Client: The target is PTS sugar transporter subunit IIA from Pseudomonas.

Target sequence: MLELDASQIQMGGQAADKQAVLAMLGEALAAAGLATADYLAGLQAREAQGSTFLGQGIAIPHGTPQTRDQVLRTGVCLIQFPDGVDWGNGQQVYLAIAIAAQSDEHL

Starting minibinder: SKEAKERAELEKKTEEALIEYVRLEREGEKKGDPNSPEVRAARAKRLETLIEAIAHAFKYSSSEDAVAFIFKFGDKLKKKAEEYLKNN

Predicted starting complex, target first:
Amino acid sequence: MLELDASQIQMGGQAADKQAVLAMLGEALAAAGLATADYLAGLQAREAQGSTFLGQGIAIPHGTPQTRDQVLRTGVCLIQFPDGVDWGNGQQVYLAIAIAAQSDEHL
Amino acid sequence: SKEAKERAELEKKTEEALIEYVRLEREGEKKGDPNSPEVRAARAKRLETLIEAIAHAFKYSSSEDAVAFIFKFGDKLKKKAEEYLKNN
Repeated sequence: MLELDASQIQMGGQAADKQAVLAMLGEALAAAGLATADYLAGLQAREAQGSTFLGQGIAIPHGTPQTRDQVLRTGVCLIQFPDGVDWGNGQQVYLAIAIAAQSDEHL
Repeated sequence: SKEAKERAELEKKTEEALIEYVRLEREGEKKGDPNSPEVRAARAKRLETLIEAIAHAFKYSSSEDAVAFIFKFGDKLKKKAEEYLKNN
């Protein structure tokens, strides 16, 4: 029953840089009802503490424990970037998986 | 269970697609052609299999368990890619 909504998966994304990706993901999470608009600050703060780059073209942006109260319900939004986005340190991101989690067990 | 077997199949497909992508990307880099049509196709396939596994997790598990799956499986994939590159 609990399938990802079509609006939670975006193909053909394009972004100039990491910060643009995080902004797109914050908007997507808010539009899907998973988080408030203020959760974007959490995504930015968490990425600044240490990149969420998972390897081989994938990043998993998520918030900090301090922004957990901005999560409305646990879920994800995914955006595929066919042309890649520079993530720093010679890393390219082709899939960003934004995570809104009411538990910080994995943060 | 049927769902557990389906997930295991999707994980296996994702791991196989990841290794193929990593192999082709490294060969492309050696040839000075790191973004050839072949490399781009393998990257897309690897991402498609991962998205399928994630969608399966959200369909048949709580959202919390599906998020836990993403972190756990993502770490597994990272380690498998690193082991492949180290040994090949």

Consultant: Every structure and outcome here is computed rather than measured, with each effect drawn from a comparison of predicted interfaces.

Client: The binder's Phe71, on helix 3, packs against the target's Ile60, His62, Ile99 and His106. Is F71L a predicted gain, a loss or no change?

Consultant: A large loss. Leucine keeps His106 and reaches the target's Leu107, but leaves Ile60, His62 and Ile99. Although the binder's Ile51 picks up the target's Met11, that probably cannot replace a broad ring spanning this patch.

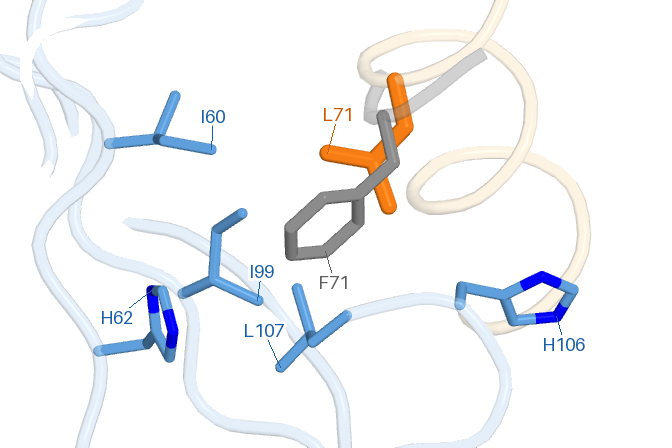
F71L beside the target's Ile60, His62, Ile99, His106 and Leu107, with the old side chain gray, the new one orange and target residues blue. The close-ups each come from a single predicted structure, whose polar contacts are dashed; the text goes by what most predictions agree on, which may be fewer bonds.

Client: Our Leu18, on helix 1, rests against the target's loop residue Gln56. Would L18R hurt the binder's modelled grip?

Consultant: Yes, severely. The variant has no reliable predicted placement, so I cannot describe its contacts. A long, charged side chain may fit poorly where a compact, nonpolar one sat.

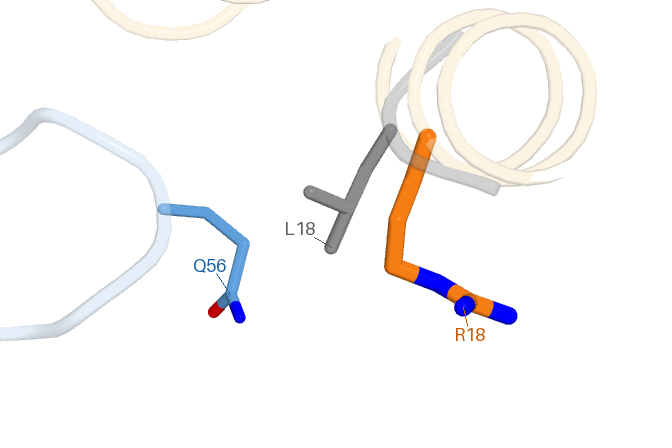
L18R near the target's Gln56, with the variant laid onto the earlier pose.

Client: Our Tyr21, on the same helix, only grazes Gln56. I need a binder at least as good as the working design. Does Y21V clear that bar?

Consultant: No, it is predicted to fall short. Valine makes no lasting target contact. Our Leu47 also loses the target's Ile58, and our Lys59 its salt bridge to the target's Glu3. The effect may be indirect, since so faint an original contact hardly explains it.

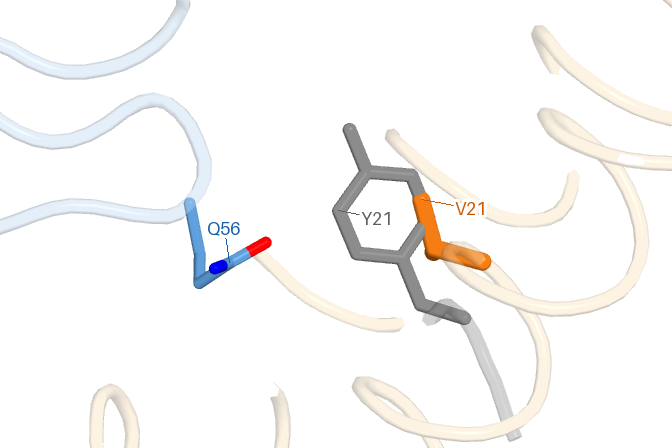
Y21V near the target's Gln56.

Client: Our Ile70, on helix 3, lightly touches the target's Ile60, Val76, Ile97 and Ile99. Following I70F, how does binding compare with the working design?

Consultant: It is predicted to be far worse, with no dependable pose. Those neighbours are all hydrophobic, so the likely problem is shape: a rigid ring may need more room than they leave.

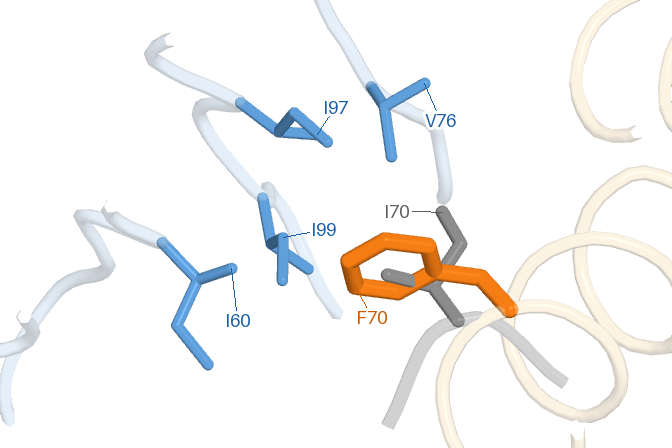
I70F laid beside the target's Ile60, Val76, Ile97 and Ile99.

Client: Back to our Phe71 and its patch of Ile60, His62, Ile99 and His106. Does F71V outperform the working design?

Consultant: No, it underperforms in the prediction, though less drastically than leucine. Valine merely brushes Ile60, His106 and Leu107. Both smaller side chains suggest that the ring's reach matters, but the contacts don't explain why valine costs less.

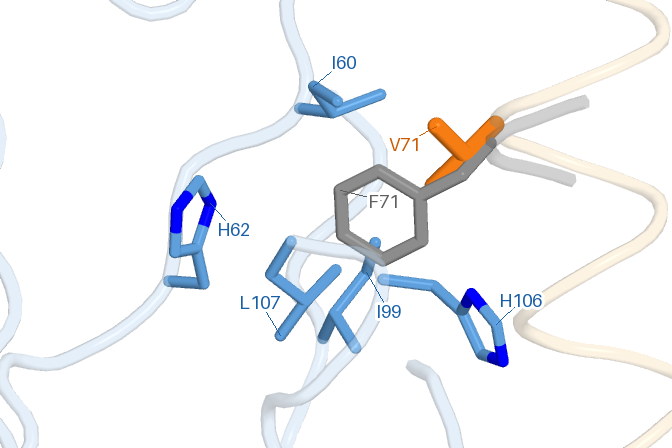
F71V with the target's Ile60, His62, Ile99, His106 and Leu107.

Client: Our Ala68, also on helix 3, lies against the target's His106. Gain, loss or no change from A68K?

Consultant: A predicted gain, so it joins the working design. Lysine still packs on His106, and the improvement comes even though our Lys59 loses both its packing and its salt bridge with Glu3. A longer, positive side chain may suit this loop, which also carries the acidic Glu105.

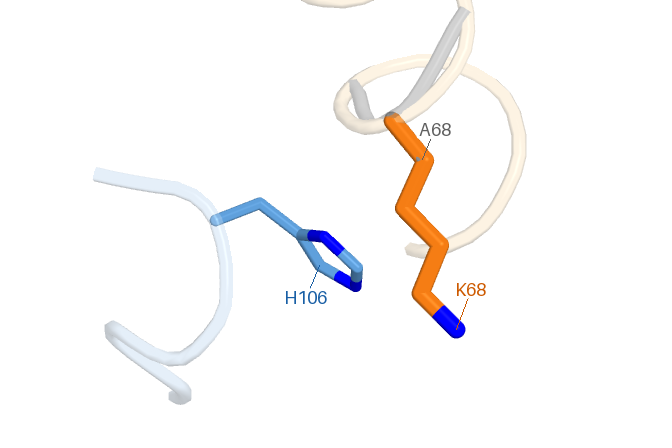
A68K beside the target's His106.

Client: Our Arg43, on helix 2, packs against the target's Tyr94. Would R43H weaken binding?

Consultant: Yes, the predicted weakening is large. Histidine still meets Tyr94, and our Arg46 adds packing on Gln56, so the contacts alone don't account for it. Arginine's length and positive charge can suit an aromatic face, and the shorter, mostly neutral histidine may be a poor substitute.

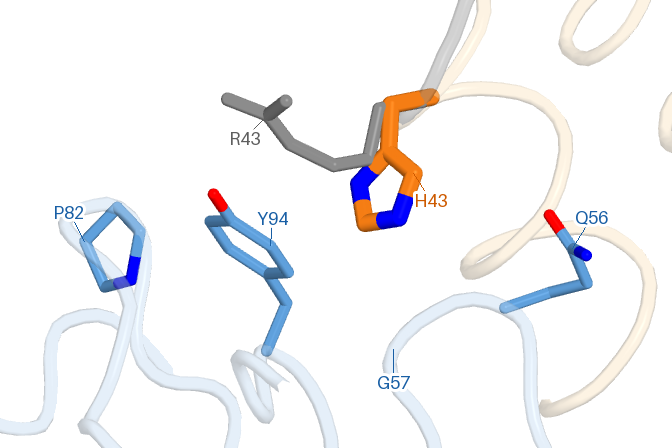
R43H with the target's Gln56, Gly57, Pro82 and Tyr94.

Client: Our Leu85, near the end of helix 3, just brushes Gln56. Is L85V at least as good as the working design?

Consultant: Yes, it is expected to match it. Valine has no persistent contact with the target, suggesting that the original touch contributes little. With nothing gained, Leu85 stays.

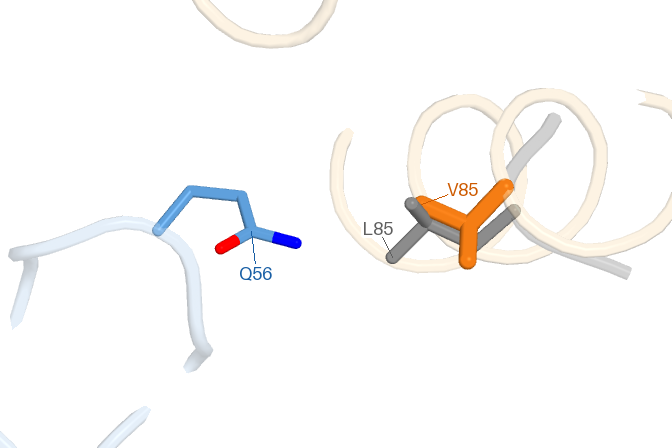
L85V near the target's Gln56.

Client: Take our Arg43 again, still against Tyr94. After R43M, how does the binder compare?

Consultant: Its predicted binding is much worse, and it has no trustworthy pose. Methionine is long and flexible but uncharged. Together with histidine, it suggests that neither a ring nor length alone replaces arginine's charged tip.

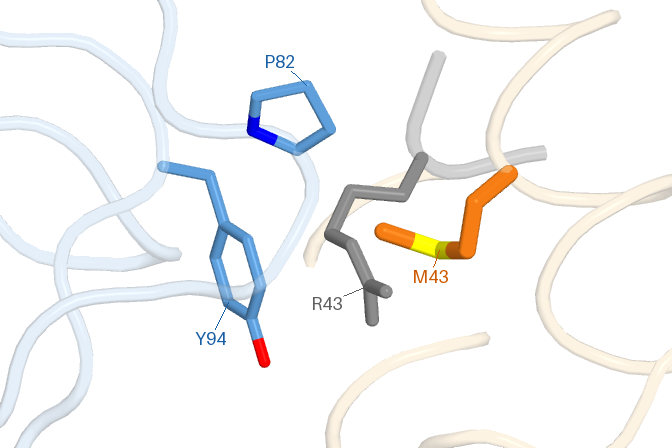
R43M near the target's Pro82 and Tyr94, with the variant superimposed on the earlier pose.

Client: Our Ala81, on helix 3, sits against Gln56. Does A81Y beat the working design?

Consultant: No, it is predicted to do far worse. Yet tyrosine packs on Gln56 and hydrogen-bonds to it, while our Lys59 regains packing on Glu3. Those contacts don't explain the loss. Perhaps the bulky ring disturbs a close fit that alanine allows.

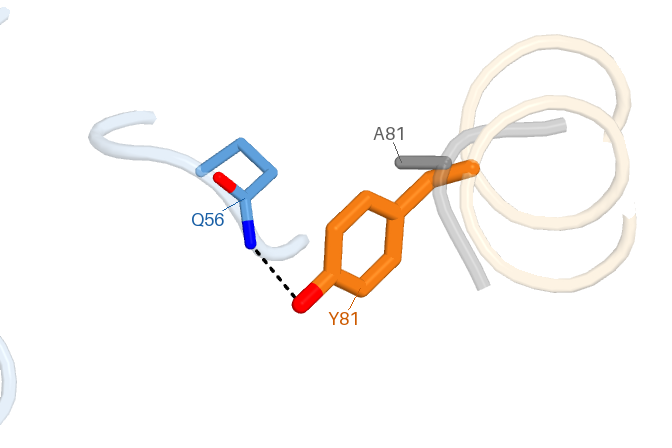
A81Y beside the target's Gln56.

Client: Our Leu18 also packs on Gln56. What is predicted for L18P: gain, loss or no change?

Consultant: A large loss. Proline still meets Gln56 and our Lys59 returns to Glu3, but our Arg46 loses the target's Ile58. Proline lacks the backbone hydrogen that a helix needs, so it may distort helix 1 and unsettle the packing nearby.

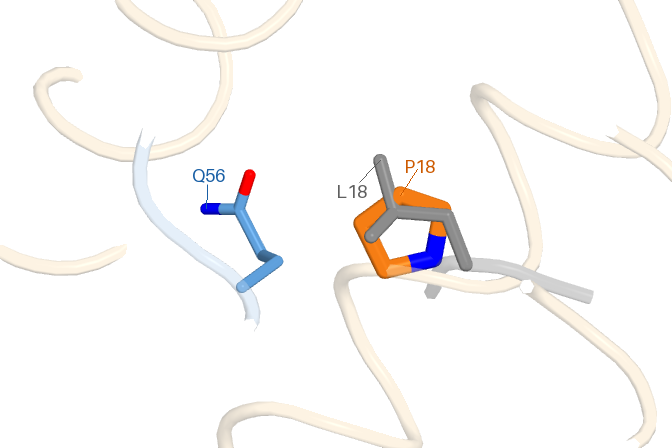
L18P beside the target's Gln56.

Client: Our Arg46, on helix 2, hydrogen-bonds to the backbone of Gln56 and packs on Ile58. Would R46F hurt the grip?

Consultant: No, it is predicted to improve it, and it joins A68K in the working design. Phenylalanine gives up the hydrogen bond but keeps Ile58, and our Ile70 now packs on the target's Ile97. A nonpolar ring probably suits Ile58 better than a charged side chain does, and it may let the binder settle more snugly.

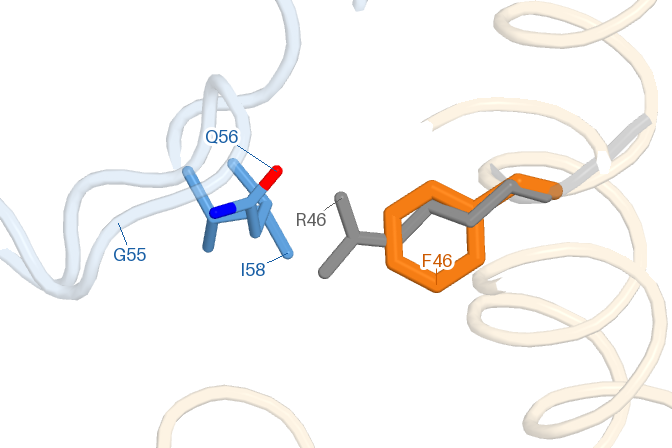
R46F with the target's Gly55, Gln56 and Ile58.

Client: With Phe46 in place, our Leu18 still lies against Gln56. Does L18P at least equal this working design?

Consultant: No, it falls far short in the prediction. This time the binder shifts on the target, and proline has no stable contact. Our Ile70 loses Ile97 and our Ala81 loses Gln56. Alongside the arginine result, this suggests that the position needs a helix-friendly, nonpolar residue.

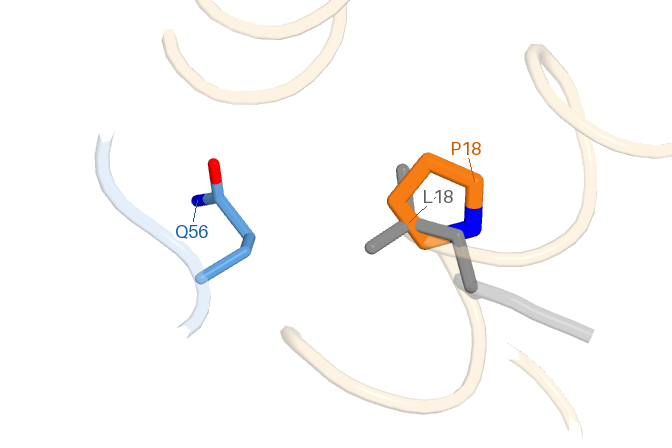
L18P near the target's Gln56, in the design carrying Phe46.

Client: Our Glu64, on helix 3, packs against the target's Thr74. How does binding compare following E64Y?

Consultant: It is predicted to be comparable. Tyrosine packs on the target's Glu105 and His106 instead, while our Lys68 loses a salt bridge it makes with Glu105 in the working design. The new packing may simply offset what is lost. Glu64 stays.

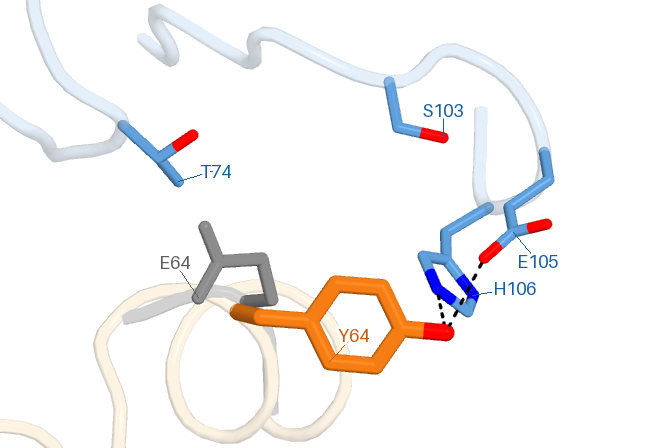
E64Y with the target's Thr74, Ser103, Glu105 and His106.

Client: Our Ala55, on helix 2, makes only glancing contact with the target's Leu4. Does A55G outperform the working design?

Consultant: No, they are expected to perform alike. Glycine grazes Leu4 too, so the methyl group seems to add little to the interface. Ala55 is kept.

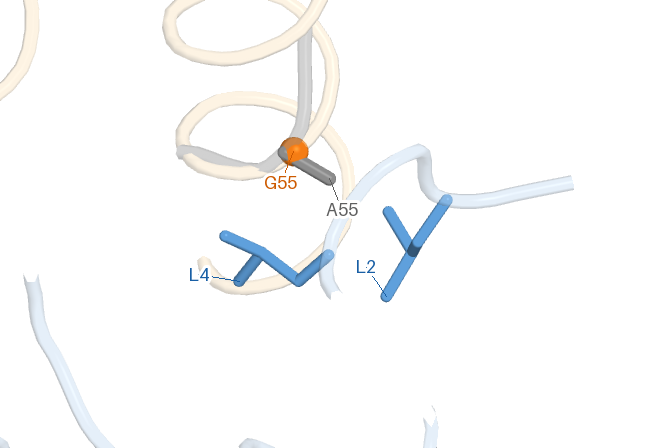
A55G near the target's Leu2 and Leu4.

Client: Return to our Tyr21 and its faint touch on Gln56. Gain, loss or no change from Y21S?

Consultant: No predicted change, so Tyr21 remains. Serine, like valine, holds no lasting target contact, so losing that touch is unlikely to explain valine's result. Valine's branched shape may sit badly in the helix, but the two edits are made in different working designs, which leaves the cause uncertain.

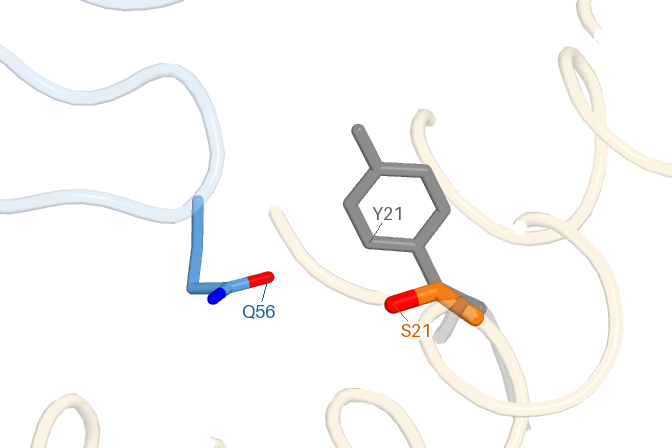
Y21S near the target's Gln56.

Client: Which design comes out best overall?

Consultant: The one carrying R46F+A68K. It is predicted to bind far better than the start, and its modelled interface is confident.

Final sequence: SKEAKERAELEKKTEEALIEYVRLEREGEKKGDPNSPEVRAARAKFLETLIEAIAHAFKYSSSEDAVKFIFKFGDKLKKKAEEYLKNN

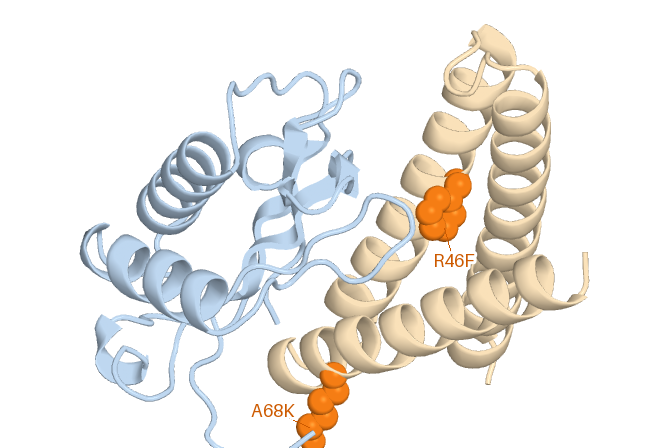
The whole final complex, with the target pale blue, the binder pale orange and the side chains that differ from the start as orange spheres.

Client: What does this target want from a binder?

Consultant: The predictions favor a closely fitted hydrophobic face on helices 2 and 3. The binder's Phe46, Leu47 and Leu50 cover the target's Ile58, and our Leu47 and Ile51 meet its Leu95. Our Phe58 lies on its Leu4, Gly75 and Val76, our Val67 on Ile99, and our Ile70 on Ile97. Our Phe71 spans its Ile60, His62 and Ile99. Of these, edits probe only 46, 70 and 71, favoring aromatic rings at 46 and 71 and isoleucine at 70.

Around that face, they favor our Arg43 against the target's Tyr94, our Lys68 paired with its Glu105, and our nonpolar Leu18 and small Ala81 beside its Gln56. Our Ser63 also hydrogen-bonds to the backbone of its Thr74, though no edit tests this. Binder positions 55, 64 and 85 tolerate the substitutions tried, and 21 accepts serine but fares worse with valine.

They argue against shrinking Phe71, putting large rings at 70 or 81, replacing Arg43 with histidine or methionine, and placing arginine or proline at 18. Fit appears to matter more than any single hydrogen bond: predicted binding improves when position 46 gives one up and drops when position 81 gains one.